Student: The target is an NAD(P)-binding domain-containing protein from Streptomyces.

Target sequence: MERIGIIGVGEIGRAVVEGLSDGVEEPPEIHLSPRGARTAAELAGRYPNVRARAGNQDVVDGSDVVIVAVRPQDRAEALDALLVGLGRPGRPS

Starting nanobody, numbered sequentially: QVQLVESGGGLVQPGGSLRLSCAASGFISSNETMGWFRQDPGKEREFVAALYLSSGSTAYADSVKGRFTISRDNAKNTLYLQMNNPKPEDTAVYYCARMPSGYTGDYFILIIYWGQGTQVTVSS

Backbone model:
């Protein structure tokens, strides 16, 4: 089973986690970004296959497929770490 | 299923050149972005270059502009990274990626599929 990362944990991210995990005998390993705060922590507590990660790069490093699902106003921030922003000093992991 | 297979990595001397290839199996739509990323052990994966398939537009990380060129052969479904004048700081595992994207209702959705990577080592 693939390792799946989700960046931008909101309604869509929750539905993906629940659909892949609820009643599933061998659910995939799922890594959640810390954004969407309470939802990520709640899902990690509910499902043993789900881990909340410290940052977006940790999600990328642990995943074969990464799903970014964010509201349009959050698009630029979510893409920054993935496409252009990795050179910034002091960025938390 | 789509698979991405990188090749062409290896040892190269500064000032030389190397061409990385990424063979994609399966359907790739014109609304996708394809790209190259790289990662040193223990460090964050960083963007190198991207190609918008619909327009042919390209983007490069500042550290590689003028030295690396991303290109595609549609007939072979293959993405390339031409690495000219490599430097020791270009040493990394290079990953090919495909990135379909779109909007659904209130959300922007991007999916990133990674290849397994190919090692490039630049030494004196």
């Amino acid at each position: 089973m693939e390792r799946i990362g989700i960046i931008g944990v909101g309604e869509i991210g929750r539905a993906v986690v629940e659909g892949l995990s609820d009643g599933v005998e061998e659910p995939p390993e799922i890594h959640l970004s810390p954004r969407g705060a309470r939802t990520a922590a709640e899902l990690a507590g509910r499902y043993p296959n789900v881990r909340a990660r410290a940052g977006n790069q940790d999600v990328v490093d642990g995943s074969d497929v990464v799903i970014v699902a964010v509201r349009p106003q959050d698009r630029a921030e979510a893409l920054d770490a993935l496409l252009v922003g990795l050179g910034r000093p002091g960025r938390p992991s | 299923q789509v698979q991405l297979v990188e090749s062409g990595g290896g040892l190269v001397q500064p000032g030389g050149s190397l061409r990385l290839s990424c063979a994609a199996s399966g359907f790739i739509s014109s609304n996708e972005t394809m790209g190259w990323f790289r990662q040193d052990p223990g460090k964050e994966r960083e963007f190198v270059a991207a190609l918008y398939l619909s327009s042919g537009s390209t983007a490069y990380a500042d550290s590689v502009k003028g030295r690396f060129t991303i290109s595609r052969d549609n007939a072979k479904n293959t993405l390339y990274l031409q690495m000219n004048n490599p430097k020791p700081e270009d040493t990394a595992v290079y990953y090919c990626a495909r990135m379909p994207s779109g909007y659904t209702g209130d959300y922007f959705i991007l999916i990133i599929y990674w290849g397994q990577g190919t090692q490039v080592t630049v030494s004196s």

Tutor: All structures and binding outcomes here are computed predictions, and none has been measured.

Student: Is the nanobody's F108I/Y113I mutant predicted to bind worse than the starting sequence?

Tutor: Yes, worse. Both positions are in CDR3. Isoleucine at 108 keeps the backbone hydrogen bond to target V70 but trades contact with L79 for P72, while 113 still meets target V65. Binder L110 also loses its packing against target V68. The smaller side chains may fill the interface less well.

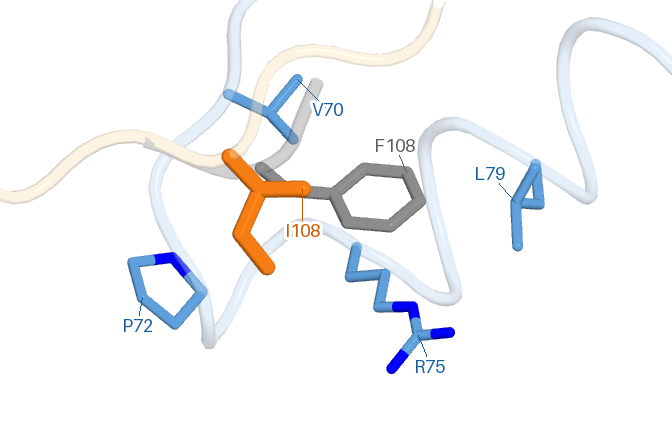
F108I beside target V70, P72, R75 and L79, with the old side chain gray, the new one orange and target residues blue. In every panel, a dashed line is a polar contact in that particular model; the text goes by what most predictions agree on, which may be fewer bonds.

Student: Up, down or flat: predicted binding after M99G/T104Y?

Tutor: Sharply down, with no reliable binding pose. In the parent sequence, M99 has no consistent target contact and T104 only grazes target I12, so lost contacts explain little. Glycine might make CDR3 too flexible.

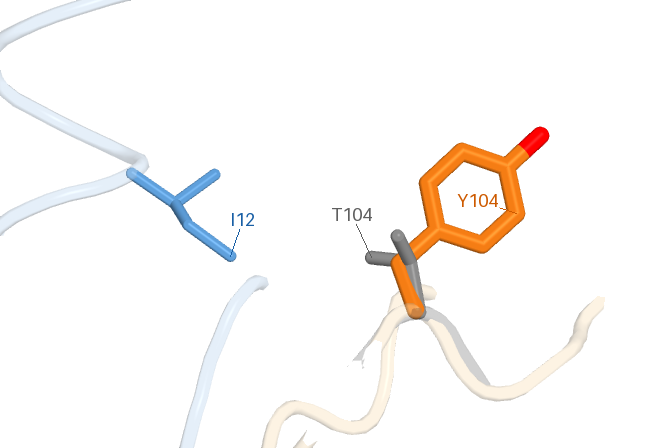
T104Y near target I12.

Student: How should Y107K/L110V rank against the parent sequence?

Tutor: Far below it, and the prediction settles on no complex. Binder Y107 lies against target I12, V70 and R71, while L110 meets V68 through both backbone and side chain. Lysine brings positive charge near an arginine and valine shortens a hydrophobic contact, so either could hurt.

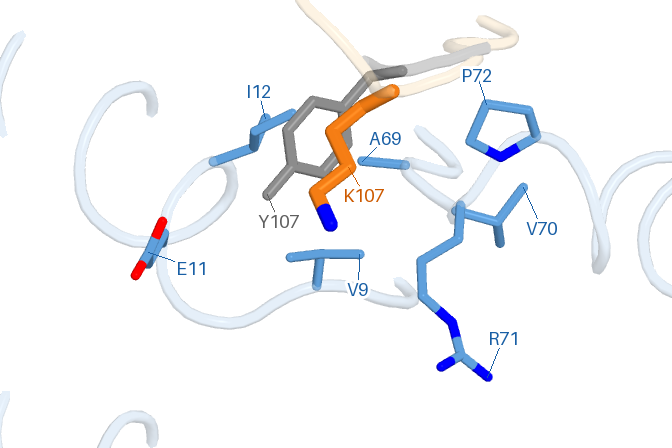
Y107K among target residues including I12, V70 and R71.

Student: Is T104D/F108R expected to bind worse?

Tutor: Yes, much worse, with no dependable pose. The parent's F108 rests against target V70, R75 and L79, and T104 is near I12. Two charges probably suit these largely nonpolar surroundings poorly, and the new arginine could repel target R75.

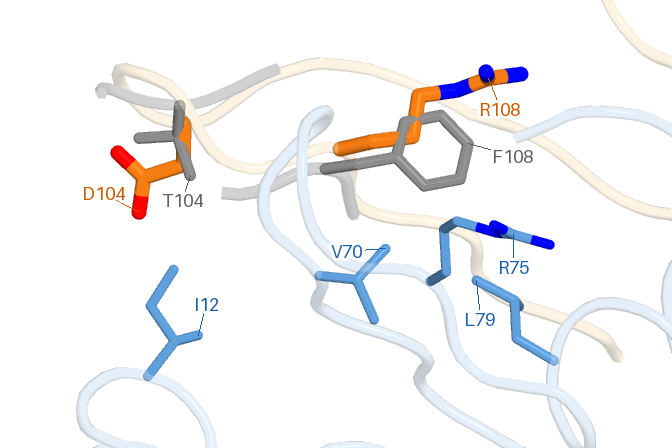
F108R and T104D with target I12, V70, R75 and L79.

Student: Does predicted binding rise, fall or hold after I109Y/I111W?

Tutor: It falls steeply, leaving no trustworthy placement. Binder I109 contacts target I12 and A69, and I111 brushes V65 to I67. Both sit where CDR3 pairs with a target strand, and two large rings may disturb that pairing.

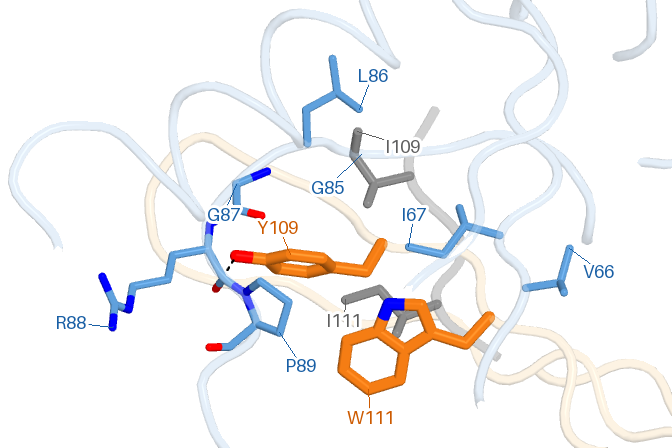
I109Y and I111W with target V66, I67 and G85 to P89.

Student: Where does F108L/I111L rank?

Tutor: Far below the parent sequence in the prediction, again without a credible pose. Both mutations stay hydrophobic, so shape may matter. Leucine lacks the flat ring that meets target V70, R75 and L79, and it favors a strand less than isoleucine does.

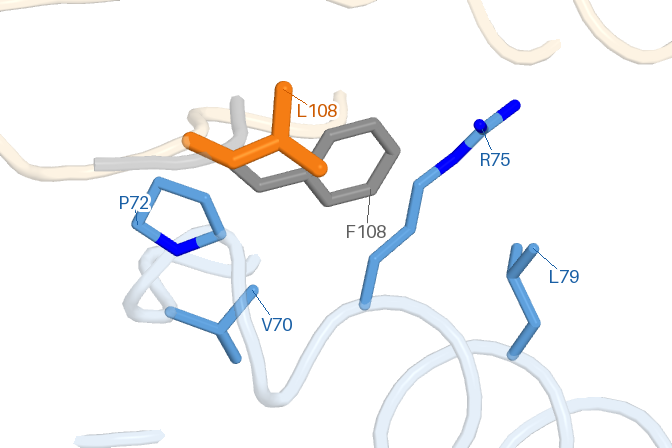
F108L beside target V70, P72, R75 and L79.

Student: Is S57D/I112V predicted to be worse?

Tutor: No, it is better, and it becomes the parent sequence. Position 57, in CDR2, has no lasting target contact before or after. Valine at 112 keeps the backbone bond to target V66 but loses L82, while framework W114 gains target L83. Valine suits a strand, though these contacts don't clearly explain the gain.

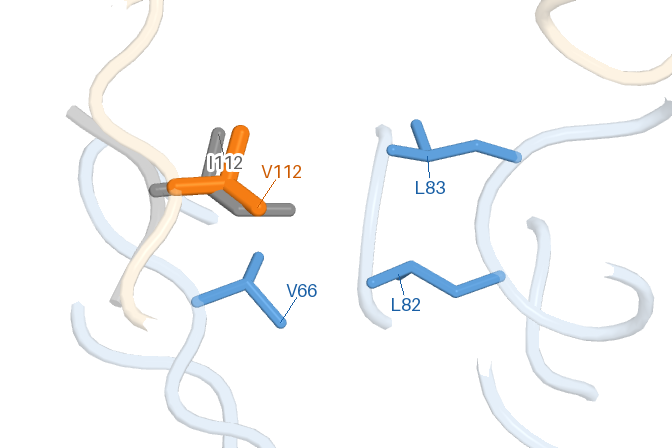
I112V with target V66, L82 and L83.

Student: Up, down or flat for I111F/Y113F?

Tutor: Down, as predicted against the new parent. The phenylalanines still meet target I67 and V65 respectively, but framework R45 loses target V60 and W114 loses L83. The mutations may subtly change how the framework sits.

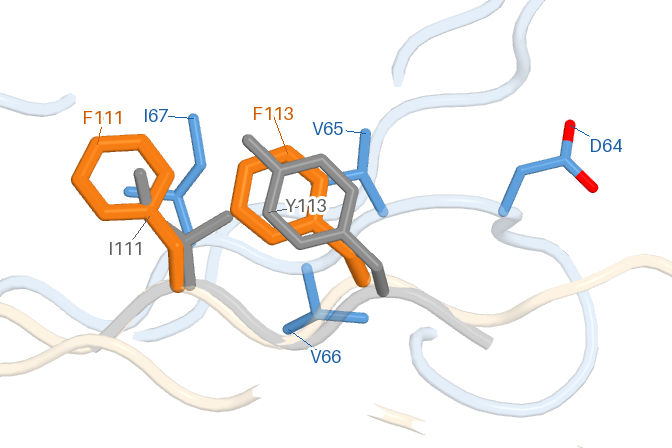
I111F and Y113F along target D64 to I67.

Student: How should Y52F/F108L be ranked?

Tutor: Far below the parent, with a shifted predicted pose. CDR2 position 52 has no regular contact either way. Leucine at 108 retains the backbone bond but loses packing with target V70 and R75. Binder Y107 gains target E11, yet framework F37, R45 and W114 lose hydrophobic contacts. Both F108L mutants fare badly, which suggests the ring matters, although neither isolates it.

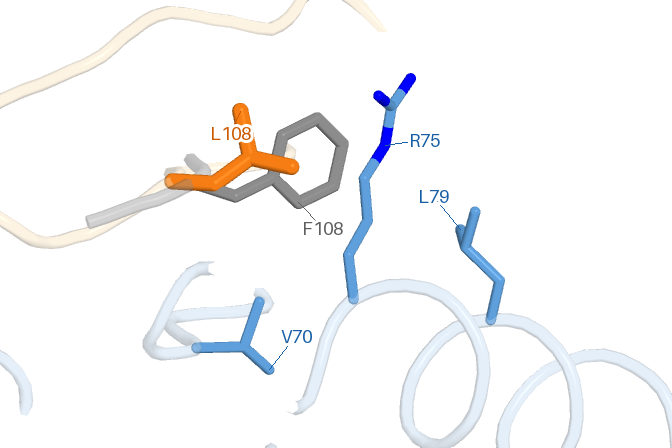
F108L with target V70, R75 and L79.

Student: Is F108P/Y113W computed to bind worse?

Tutor: Yes, far worse, and no pose is convincing. Proline removes the ring at 108 and the backbone NH available for pairing with target V70. Tryptophan also adds bulk beside target V65, so the blame may be shared.

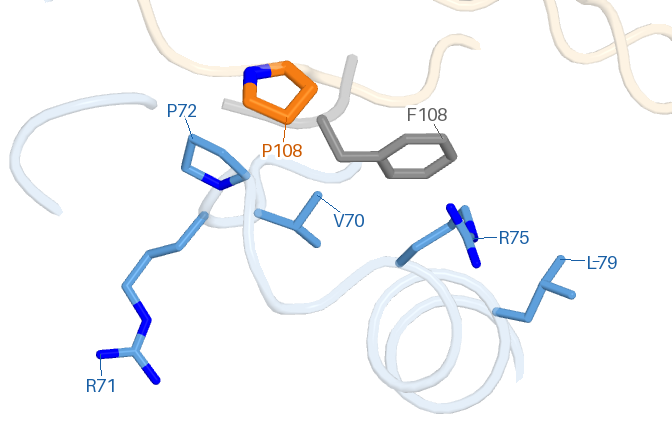
F108P near target V70, R71, P72, R75 and L79.

Student: Which way does predicted binding go after Y107W/Y113P?

Tutor: A long way down, with no well-defined complex. Tryptophan may not fit tyrosine's place against target I12, V70 and R71. Proline gives up the ring against target V65 and could kink the binder's strand between I112's position and W114, both of which make backbone bonds.

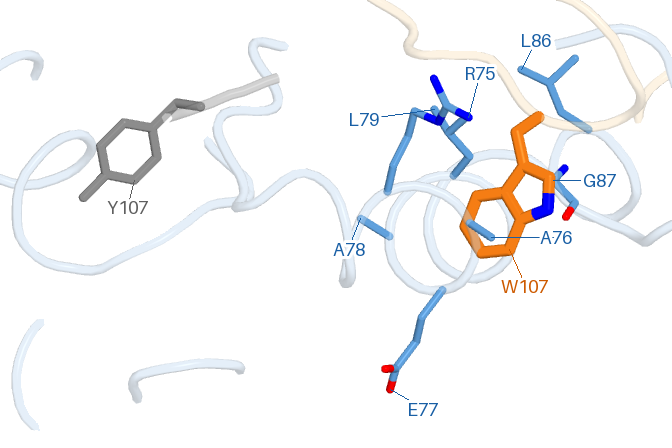
Y107W laid onto the parent's pose, with target R75 to L79, L86 and G87.

Student: Where would M99S/T104Y/V112I rank?

Tutor: Above the parent in predicted binding, so all three carry forward. Serine at 99 sits against target L86, which methionine only skimmed, and Y104 lightly touches I12. The restored I112 keeps its backbone bond and adds packing with target V66, L83 and L86. Binder T33 gains L86 and Y52 gains R88, although F37 loses L83 and F108 loses side-chain contact with V70. A smaller residue at 99 may make room for L86, but the earlier M99G/T104Y result suggests that smallness alone is not enough.

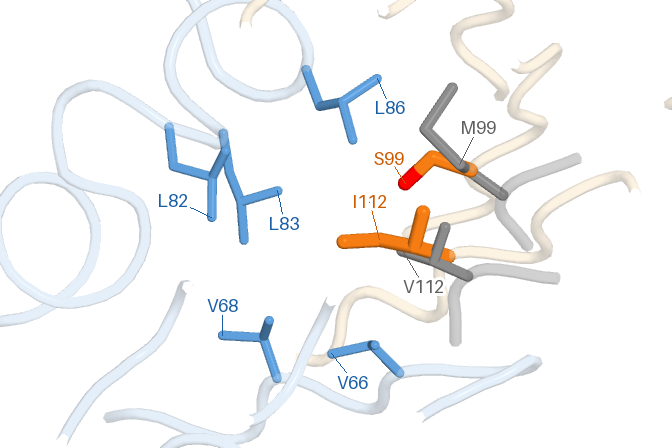
V112I and M99S with target V66, V68, L82, L83 and L86.

Student: Is S55Y/S101R predicted to bind worse?

Tutor: No, better, and it is the next parent sequence. Neither serine has a stable target contact. Now Y55, in CDR2, lies against target G90, and R101, in CDR3, hydrogen-bonds to the backbone of L86 and R88. Longer side chains seem to reach this stretch, where glycine leaves room for a ring and carbonyls can accept arginine's hydrogen bonds.

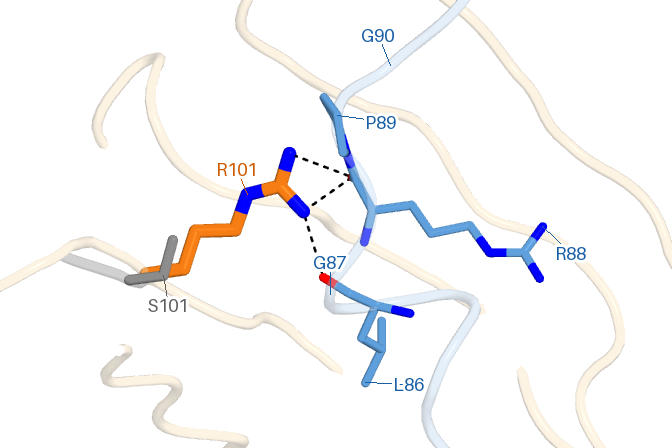
S101R beside target L86 to G90.

Student: Up, down or flat after Y52P/L110F/Y113W?

Tutor: Predicted binding is well down. Proline loses Y52's hydrogen bond to the target G85 backbone and its contact with R88. F110 adds target L79 and G87, and W113 keeps V65, but binder S99 loses L86 and I112 loses packing with V66 and L83. The larger ring at 110 may crowd its neighbors.

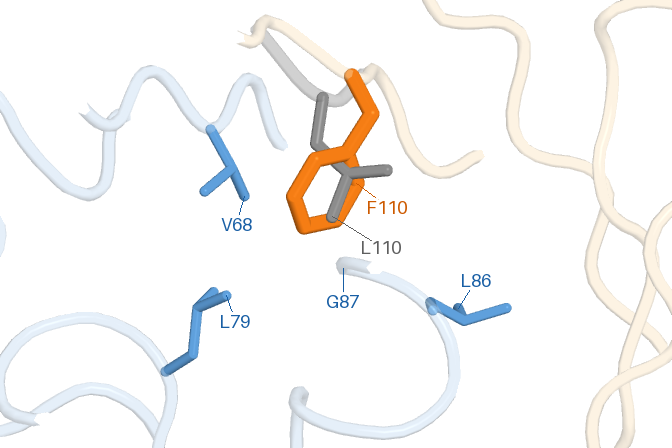
L110F with target V68, L79, L86 and G87.

Student: How does Y52A/D57V/D106G rank?

Tutor: Far below the parent, and the modelled pose moves. Alanine cannot reach target G85 or R88, valine loses D57's faint contact with R91, and G106 grazes only P72 where aspartate also brushed V70 and R71. Framework F37 loses target L82, and R45 loses Q57 and V60. Losing Y52 is a plausible cause shared with the previous mutant.

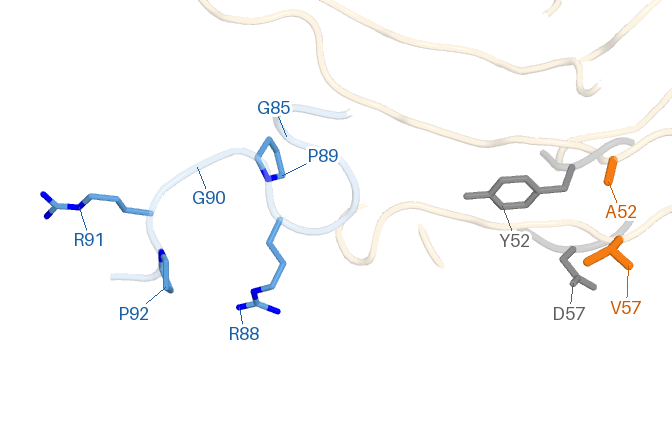
Y52A and D57V with target G85 and R88 to P92.

Student: Is I109W/I112Q expected to be worse?

Tutor: Yes, by a wide margin, with no reliable pose. Tryptophan is bulky for I109's place against target A69, and glutamine puts a polar amide where I112 meets target V66, L83 and L86. Either could unsettle the paired strands.

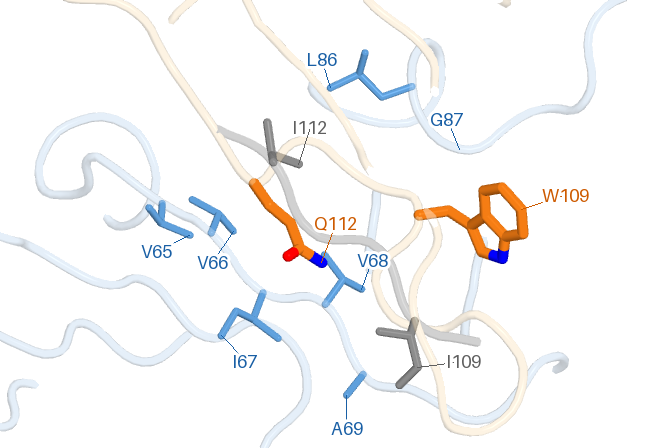
I112Q and I109W laid onto the parent's pose, with target V65 to A69, L86 and G87.

Student: Does Y55V/L110R move predicted binding up, down or neither?

Tutor: Strongly down. Valine loses target G90. R110 keeps the backbone bond to target V68 and adds a hydrogen bond to the L86 backbone, but gives up leucine's packing with both. Binder F108 regains V70, while R45, R101 and Y103 lose hydrogen bonds to target Q57, R88 and R75 respectively. The new bond probably cannot repay placing a charge among hydrophobic residues.

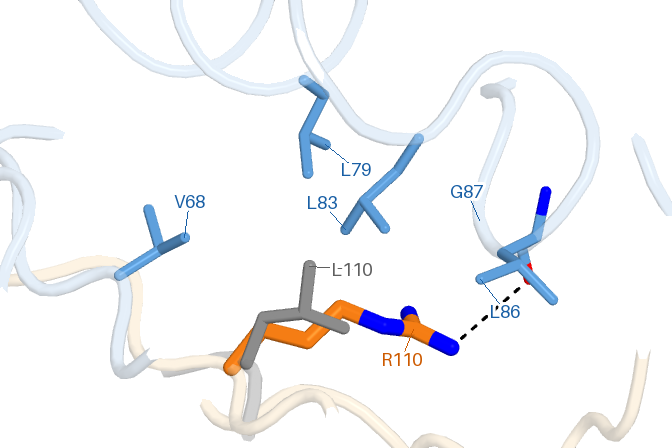
L110R with target V68, L79, L83, L86 and G87.

Student: How should T58D/P100K rank?

Tutor: Above the parent in the prediction, and both mutations are kept. Neither 58, in CDR2, nor 100, in CDR3, holds a target contact before or after. Elsewhere, binder A97 gains target L86, S99 hydrogen-bonds to its backbone, and L110 gains G87. The effect looks indirect, perhaps because removing proline lets CDR3 settle around L86.

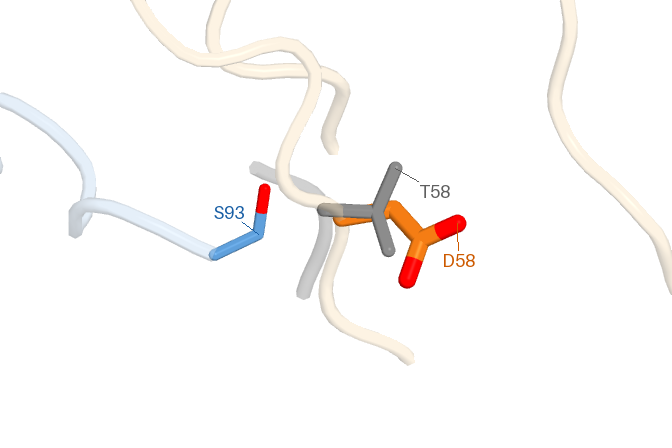
T58D with target S93.

Student: Is Y103S/Y113G predicted to bind worse?

Tutor: Yes, much worse, with no pose to trust. Serine is probably too short for Y103's hydrogen bond to target R75. Glycine removes the side chain against target V65 and may loosen the strand.

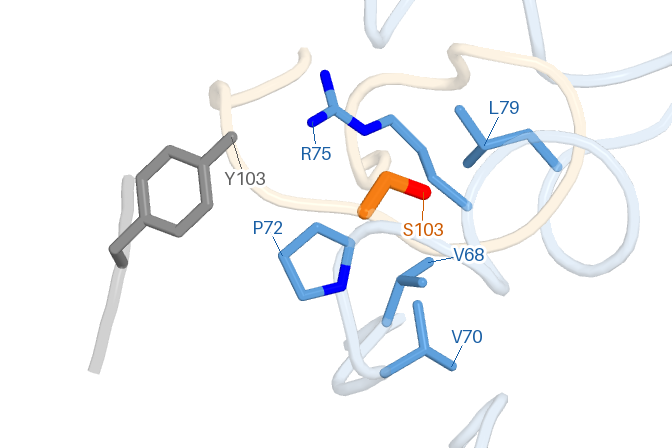
Y103S laid onto the parent's pose, with target V68, V70, P72, R75 and L79.

Student: Which design is best overall?

Tutor: The one carrying S55Y/S57D/T58D/M99S/P100K/S101R/T104Y. It is predicted to bind far better than the start, with a confidently modelled interface.

Final sequence: QVQLVESGGGLVQPGGSLRLSCAASGFISSNETMGWFRQDPGKEREFVAALYLSYGDDAYADSVKGRFTISRDNAKNTLYLQMNNPKPEDTAVYYCARSKRGYYGDYFILIIYWGQGTQVTVSS

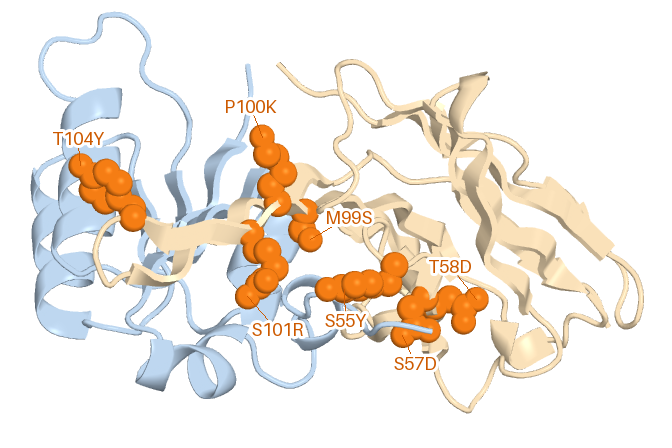
The final complex, with the target pale blue, the binder pale orange and side chains that differ from the start as orange spheres.

Student: What does this target want from a binder?

Tutor: The predictions favor a CDR3 strand in which binder F108, L110 and I112, followed by framework W114, make backbone bonds to target V70, V68, V66 and D64. They favor aromatic Y107, F108 and Y113, with moderately sized aliphatic residues from 109 to 112. Binder Y103 hydrogen-bonds to target R75, and framework Q39 and R45 to D61 and Q57.

They also favor enclosing target L86, using binder T33, F37, A97 and a small serine at 99 alongside L110, I112 and W114. Along target G85 to P92, the preferred side chains offer rings or hydrogen bonds: binder Y52, S54, Y55, D57 and R101.

Mutants that put proline, glycine, charge or extra bulk into binder positions 107 to 113, or that replace Y52, all fare worse in the predictions. Every mutation comes with at least one other, so these preferences are inferences from combinations.